The surface that this nanobody covered on its target, a TusC homolog, was a patch of helix, strand and loop where leucines and a methionine lay among charged and polar side chains. All structures and binding outcomes here came from computed predictions, not measurements.

Target sequence: MSKICIINTRPPYGSTAAKDALDTALVSASYDQDTSLLFLGDGIYQLMKGQQPEALPQKNPGAMFQALEMYGIENVLLCLEDMLDRGLQESDLTIPVQLLARKEIGGWLGQQDRVFNF

Starting binder: QVQLQESGGGLVQAGGSLRLSCTTSGLISSLKVVSWFRQAPGEEREFVGAIYSEGGYTDYADSVKGRFTISRDNAKNTFYLQMNSLKTEDTAVYYCAASTQVVGRPPEPYDYWGQGTQVTVSS

Here is the predicted structure of the unmutated complex.
């Protein structure tokens, strides 16, 4: 079982990056890979309550949560400093996450077998 | 049900050092952030700094950066504010505050507050 990390760095709209990242994570999980999602920078906005990106037809923020549950993806991580720098807090997010300090992220990524950056 | 108690305040000369303690009780394992605030007479309460459980990340107000350090002693359920190079402008009542979720910088609400401890810096 390989450890796969899908990094999300872009906002939920303005490109296909968020959709492509999620699709990649779901495929990875469907092949029984130990799949984790890591949210950095503007990628954190994908997890905010009430996001309604106009470039994406998805209107229900719970759809990502349902997909993650359906595919058994439990490891969702987020950079603490990136969240704080954007004026966000834990209660602003639609799903439970594990927070990592920026200095911890490199070591955590070093434990992954493959990392895909979107 | 977390109770916070500050201690270690007192009178100190400018240029000196003082260490404040914030002892926690109750559901201490649930605290994700502990912050220090201060309030001088006739002024609004001001953020001093915070320590987060994740990685021990710390953040400080510009006015105290480089002089103050926040730390945690898990064995004693105590948080510290080490204050160095004290100035008369640091004279205030110092409060610790804590939350069970990561909150942003003030004016974000904190769940629990201590009673405060007086720090007086003489010239």
């Amino acid at each position: 079982m390989s450890k796969i990390c899908i990094i999300n760095t872009r906002p939920p709209y303005g490109s296909t990056a968020a959709k492509d990242a999620l699709d990649t994570a779901l495929v990875s999980a469907s092949y029984d890979q130990d799949t984790s999602l890591l949210f950095l920078g503007d990628g954190i906005y994908q997890l905010m309550k009430g996001q309604q990106p106009e470039a994406l037809p998805q209107k229900n923020p719970g759809a990502m949560f349902q997909a993650l549950e359906m595919y058994g993806i439990e490891n969702v991580l987020l950079c603490l400093e990136d969240m704080l720098d954007r004026g966000l807090q834990e209660s602003d997010l639609t799903i439970p996450v594990q927070l990592l300090a920026r200095k911890e992220i490199g070591g955590w990524l070093g434990q992954q077998d493959r990392v895909f950056n979107f | 049900q977390v109770q916070l108690q500050e201690s270690g305040g007192g009178l100190v000369q400018a240029g000196g050092s003082l260490r404040l303690s914030c002892t926690t009780s109750g559901l201490i394992s649930s605290l994700k952030v502990v912050s220090w605030f201060r309030q001088a007479p006739g002024e609004e309460r001001e953020f001093v700094g915070a320590i987060y459980s994740e990685g021990g990340y710390t953040d400080y107000a510009d006015s105290v950066k480089g002089r103050f350090t926040i730390s945690r002693d898990n064995a004693k359920n105590t948080f510290y504010l080490q204050m160095n190079s004290l100035k008369t402008e640091d004279t205030a009542v110092y409060y610790c505050a804590a939350s069970t979720q990561v909150v942003g910088r003030p004016p974000e609400p904190y769940d629990y507050w201590g009673q405060g401890t007086q720090v007086t810096v003489s010239s």

Residues were numbered sequentially along each chain, without an antibody numbering scheme. At the start, the binder's CDR2 loop laid Y52 and Y57 against target L80 and L84, and E54 against target L99. In CDR3, V102 nestled against target L80, M83 and L99 while its backbone hydrogen bonded to target E90, which also formed a salt bridge with K32 of CDR1. Each trial added mutations to the template, meaning the best design so far, and was judged against it.

In the first trial, the binder bearing Y57K was predicted to engage the target far less tightly than the template did. The CDR2 tyrosine had rested on target L80, E81 and L84, and with lysine no reliable binding pose emerged. A flexible, charged chain was presumably a poor substitute for a broad ring over two leucines, even with a glutamate nearby.

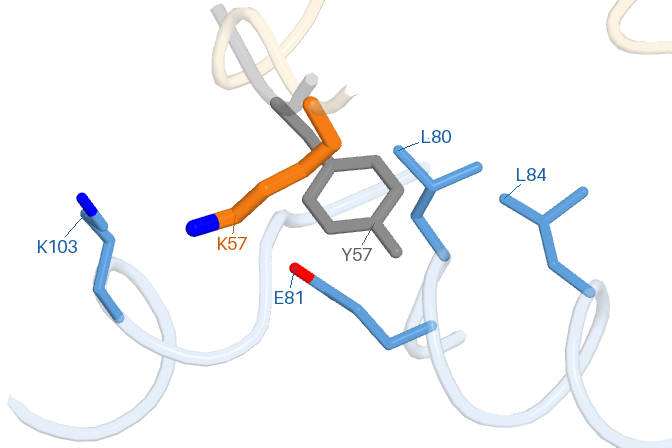
Y57K beside target L80, E81 and L84, with the old side chain in gray, the new one in orange and target residues in blue. Only one of the repeated predictions is pictured each time, with dashes for its possible hydrogen bonds; some don't hold up in repeat predictions, and the text doesn't count them.

E54T+Y57F, both in CDR2, was predicted to improve binding, and this variant became the template. Phenylalanine kept the ring's contacts with target L80, E81 and L84. Threonine packed against target L80, L99, L100 and A101, where glutamate had reached only L99, although the backbone of binder G55 lost its hydrogen bond to target E104. Less polar side chains may have suited this greasy patch, but neither mutation was tested alone.

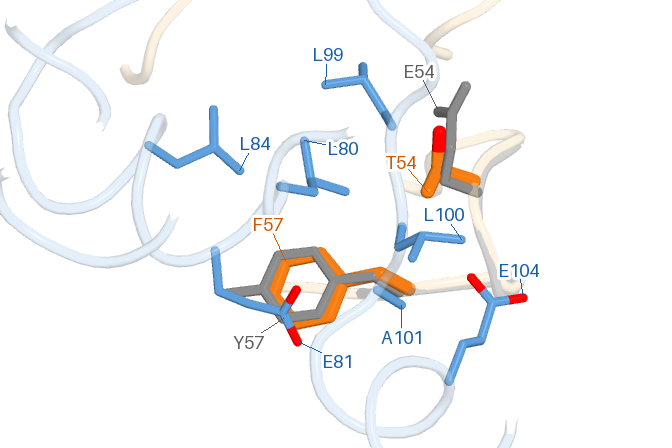
E54T+Y57F with target L80, E81, L84 and L99 to A101.

With S53L+V103T, the binder was expected to bind far less tightly, and the pair was dropped. Position 53 in CDR2 made no lasting target contact as either serine or leucine. In CDR3, V103 had grazed target L84 and Q89, and threonine grazed only Q89. These small differences did not explain so large a loss.

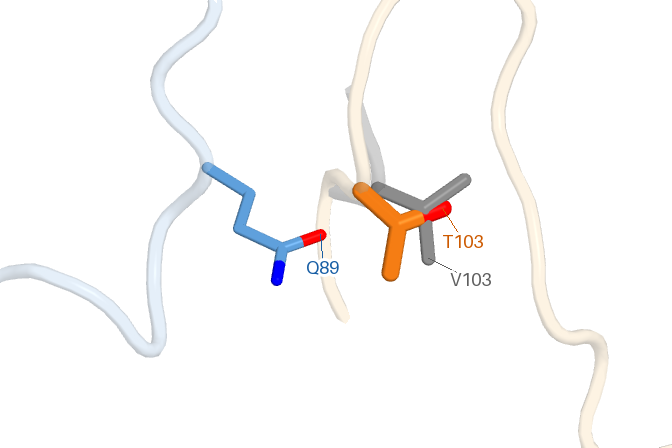
V103T next to target Q89.

The binder bearing G55V was predicted to hold the target far less tightly. In the template, the backbone of this CDR2 glycine hydrogen bonded to target K103, whereas the valine variant could not be placed with confidence. Glycine allows backbone angles that a branched residue resists, so valine may have distorted the loop.

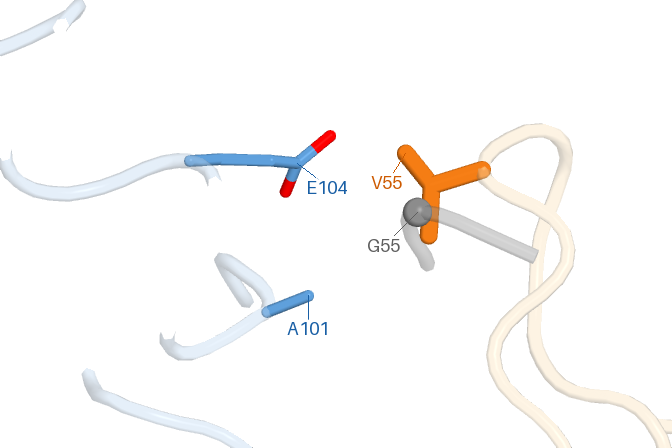
G55V near target A101 and E104.

G55V+G56K+Q101N was predicted to impair binding severely. Before mutation, binder G55 had bonded to target K103, its neighbor G56 had no steady partner, and Q101 in CDR3 only brushed target E90. Afterward there was no dependable pose. G55V alone had already been damaging, and the added mutations did not rescue it.

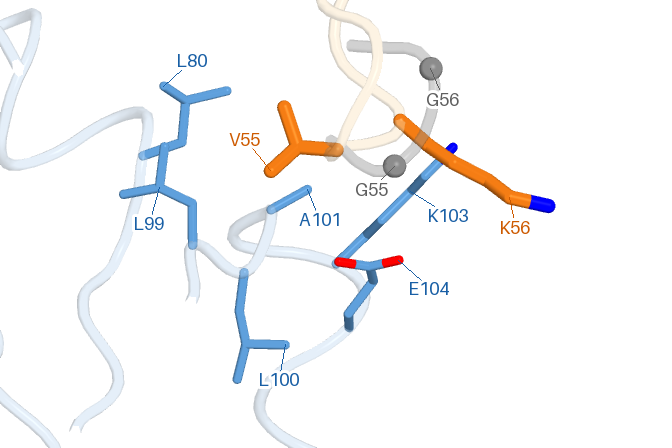
G55V and G56K, overlaid on the template's pose, near target A101, K103 and E104.

With K32Q+V102N+R105L, the binder was expected to bind far more weakly, and its placement became uncertain. The template had salt bridges from K32 to target E90 and from R105, in CDR3, to target D85, while V102 packed against target M83, E90 and L99. The mutations removed both positive charges and put a polar amide at a largely hydrophobic contact. Any of these could have contributed.

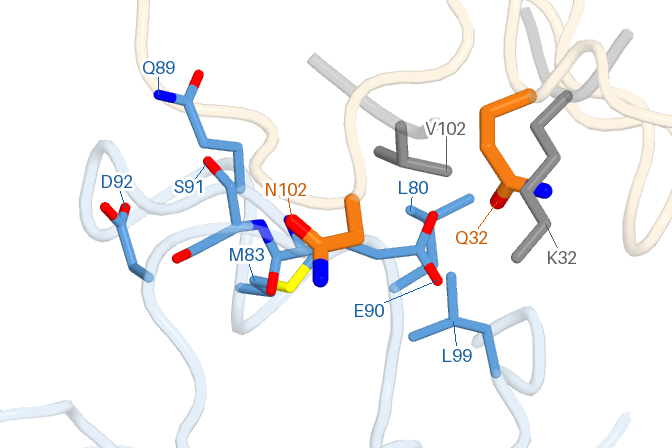
V102N and K32Q, superimposed on the template's pose, with target M83, E90 and L99.

The binder bearing F57Y+Q101H+R105Y engaged the target far less tightly in the prediction, which yielded no convincing pose. Binder F57 had covered target L80, E81 and L84, Q101 had skimmed target E90, and R105 had paired with target D85. Tyrosine at 57 had made the same contacts in the starting design, so suspicion fell more on the CDR3 mutations, particularly the lost charge, though this trial could not separate them.

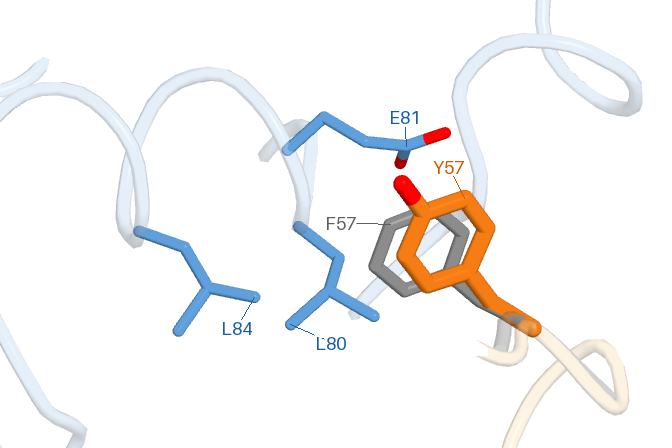
F57Y, laid onto the template's pose, against target L80, E81 and L84.

Y52F was predicted to impair binding, so the tyrosine stayed. Both rings at this CDR2 position packed against target L80 and L84, and the contacts offered no reason for the difference. The only group removed was the hydroxyl, which may have helped to organize the binder's own loops. Even a conservative swap on a hydrophobic surface could carry a cost.

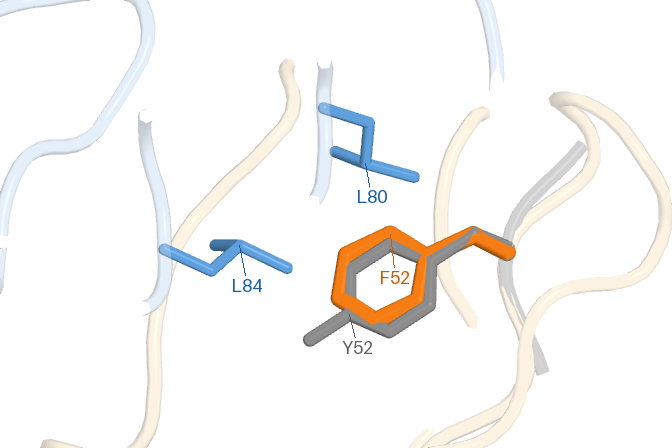
Y52F against target L80 and L84.

With G55E+V102L, the binder was expected to bind far less tightly, and no trustworthy pose was found. Both positions had made backbone hydrogen bonds, G55 to target K103 and V102 to target E90. Glutamate may have strained CDR2, or the longer leucine may have crowded target M83 and L99 and pushed the CDR3 backbone away from its partner.

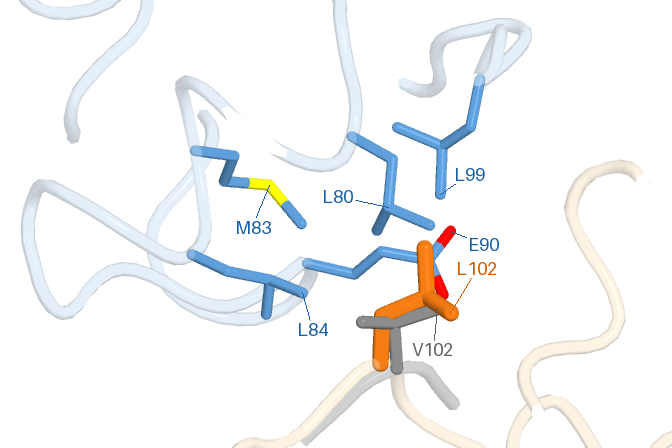
V102L, overlaid on the template's pose, among target M83, E90 and L99.

The binder bearing G56K+Q101N was predicted to engage the target much more weakly, again without a reliable pose. Binder G56 had made no stable contact and Q101 had scarcely reached target E90, so lost contacts did not account for the result. Because G55 was intact here, these two mutations were harmful together even without G55V, perhaps through a change in loop shape.

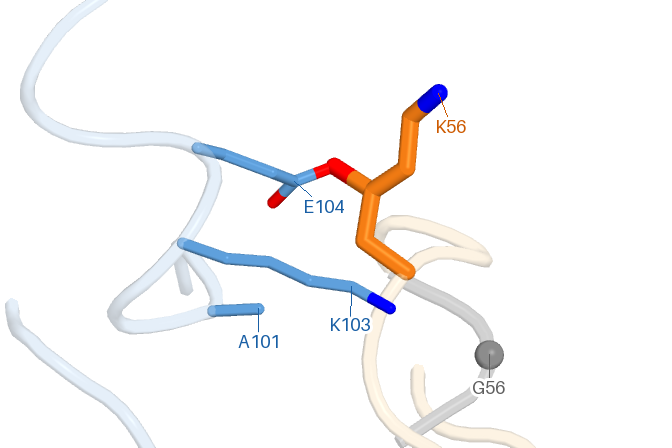
G56K near target A101, K103 and E104.

R105S was predicted to weaken binding greatly. Arginine had formed the salt bridge to target D85, which a short, neutral serine could not replace, and the variant had no well-defined position on the target. This single mutation suggested that the arginine mattered in its own right, and that losing it could have been enough to undermine the earlier combinations containing R105L or R105Y.

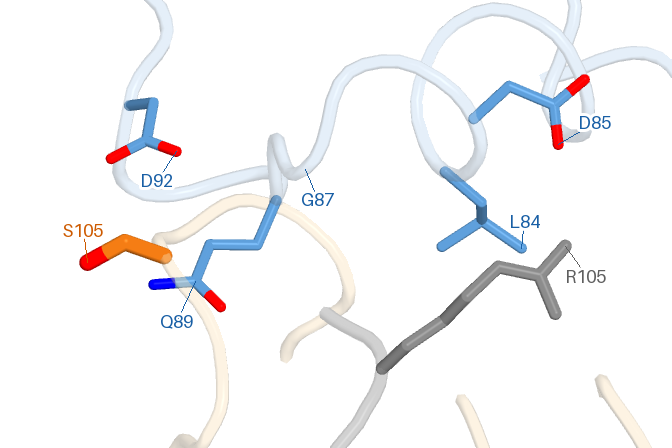
R105S, superimposed on the template's pose, with target L84, D85 and Q89.

With G55V+Q101N, the binder was expected to bind far less tightly. The template's backbone bond from G55 to target K103 and its light touch between Q101 and target E90 gave way to an uncertain pose. The outcome resembled that of G55V alone, so it revealed little about asparagine at 101 except that it did not compensate.

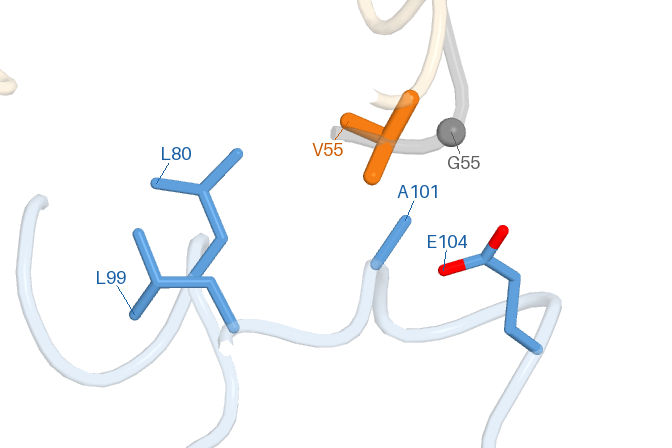
G55V, laid onto the template's pose, near target L80, L99, A101 and E104.

The binder bearing V103T was predicted to engage the target more tightly, and it became the new template, retaining E54T+Y57F. Valine had only grazed target L84 and Q89, whereas threonine packed against Q89 and hydrogen bonded to it. Threonine has nearly the shape of valine but carries a hydroxyl, a natural partner for a glutamine amide. This also pointed to S53L as the source of the loss in S53L+V103T, although position 53 had no steady contact with the target.

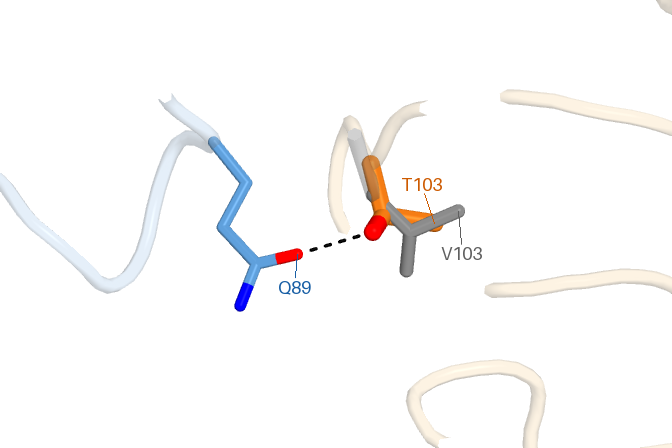
V103T beside target Q89.

G55V+P109N was predicted to impair binding and was not kept. This time the valine variant had a pose that could be read: in place of glycine's backbone bond to target K103, V55 packed against target L80 and A101, while binder T54 lost its packing against target L80, L99 and L100. Valine seemed to have gained its contacts at its neighbor's expense. Position 109 in CDR3 just brushed target Q89 either way. Binder Q101 gained packing against target Q89 and hydrogen bonds to target S91, but these evidently did not make up the difference.

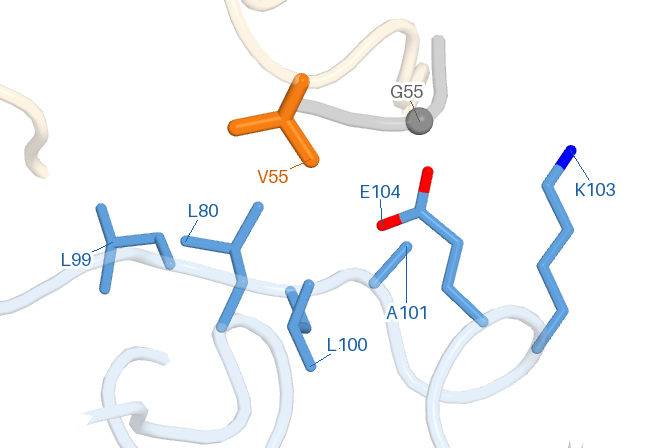
G55V with target L80, L99, L100, A101 and K103.

With Q101L+V102A+T103A, all in CDR3, the binder was expected to bind more tightly, and the mutations were kept. Leucine packed against target E90 and S91, which glutamine had barely reached. Alanine at 102 gave up valine's packing against target M83 and L99 but preserved the backbone hydrogen bonds to target E90. Alanine at 103 lost the hydrogen bond to target Q89 and only skimmed that residue and L84. The new leucine packing may have outweighed these losses, or the smaller side chains may have let the loop settle better, but no variant isolated either effect.

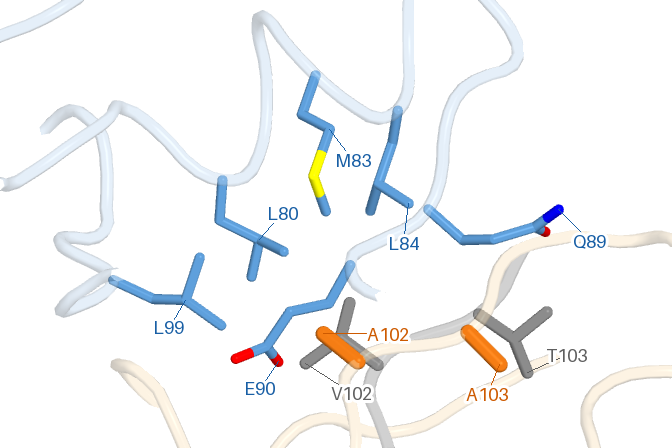
V102A and T103A with target M83, L84, Q89, E90 and L99.

That variant was the best design overall, carrying E54T+Y57F+Q101L+V102A+V103A relative to the start. It was predicted to bind far more tightly than the starting nanobody, with moderate confidence in the modelled interface.

Final binder: QVQLQESGGGLVQAGGSLRLSCTTSGLISSLKVVSWFRQAPGEEREFVGAIYSTGGFTDYADSVKGRFTISRDNAKNTFYLQMNSLKTEDTAVYYCAASTLAAGRPPEPYDYWGQGTQVTVSS

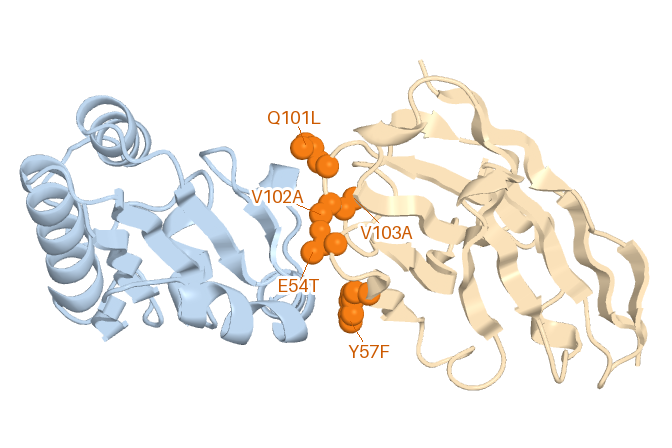
The whole final complex, with the target in pale blue, the binder in pale orange and the side chains that differ from the start as orange spheres.

Taken together, the predictions favored a binder that covered the target's leucines with CDR2. That meant aromatic rings over target L80 and L84, with tyrosine preferred at 52, and phenylalanine at 57 in combination with a small, uncharged threonine at 54 against target L80 and L99 to A101. Glycine was favored at 55, where its backbone bonded to target K103.

On the polar side of the site, the favored design kept K32 paired with target E90, placed leucine at 101 against target E90 and S91, and held E90 through the backbone of a compact residue at 102. Binder P109 rested against target Q89. At binder position 103, threonine did better than valine, yet alanine served in the best combination, so the threonine's hydrogen bond appeared dispensable. Arginine at 105 was worth keeping, although its salt bridge to target D85 was not among the final design's main contacts.

The predictions argued against lysine at 57, phenylalanine at 52, leucine at 53, valine at 55 and serine at 105. K32Q, G55E, G56K, Q101N, V102N and V102L appeared only in unfavorable combinations, which made them grounds for caution without establishing their individual effects.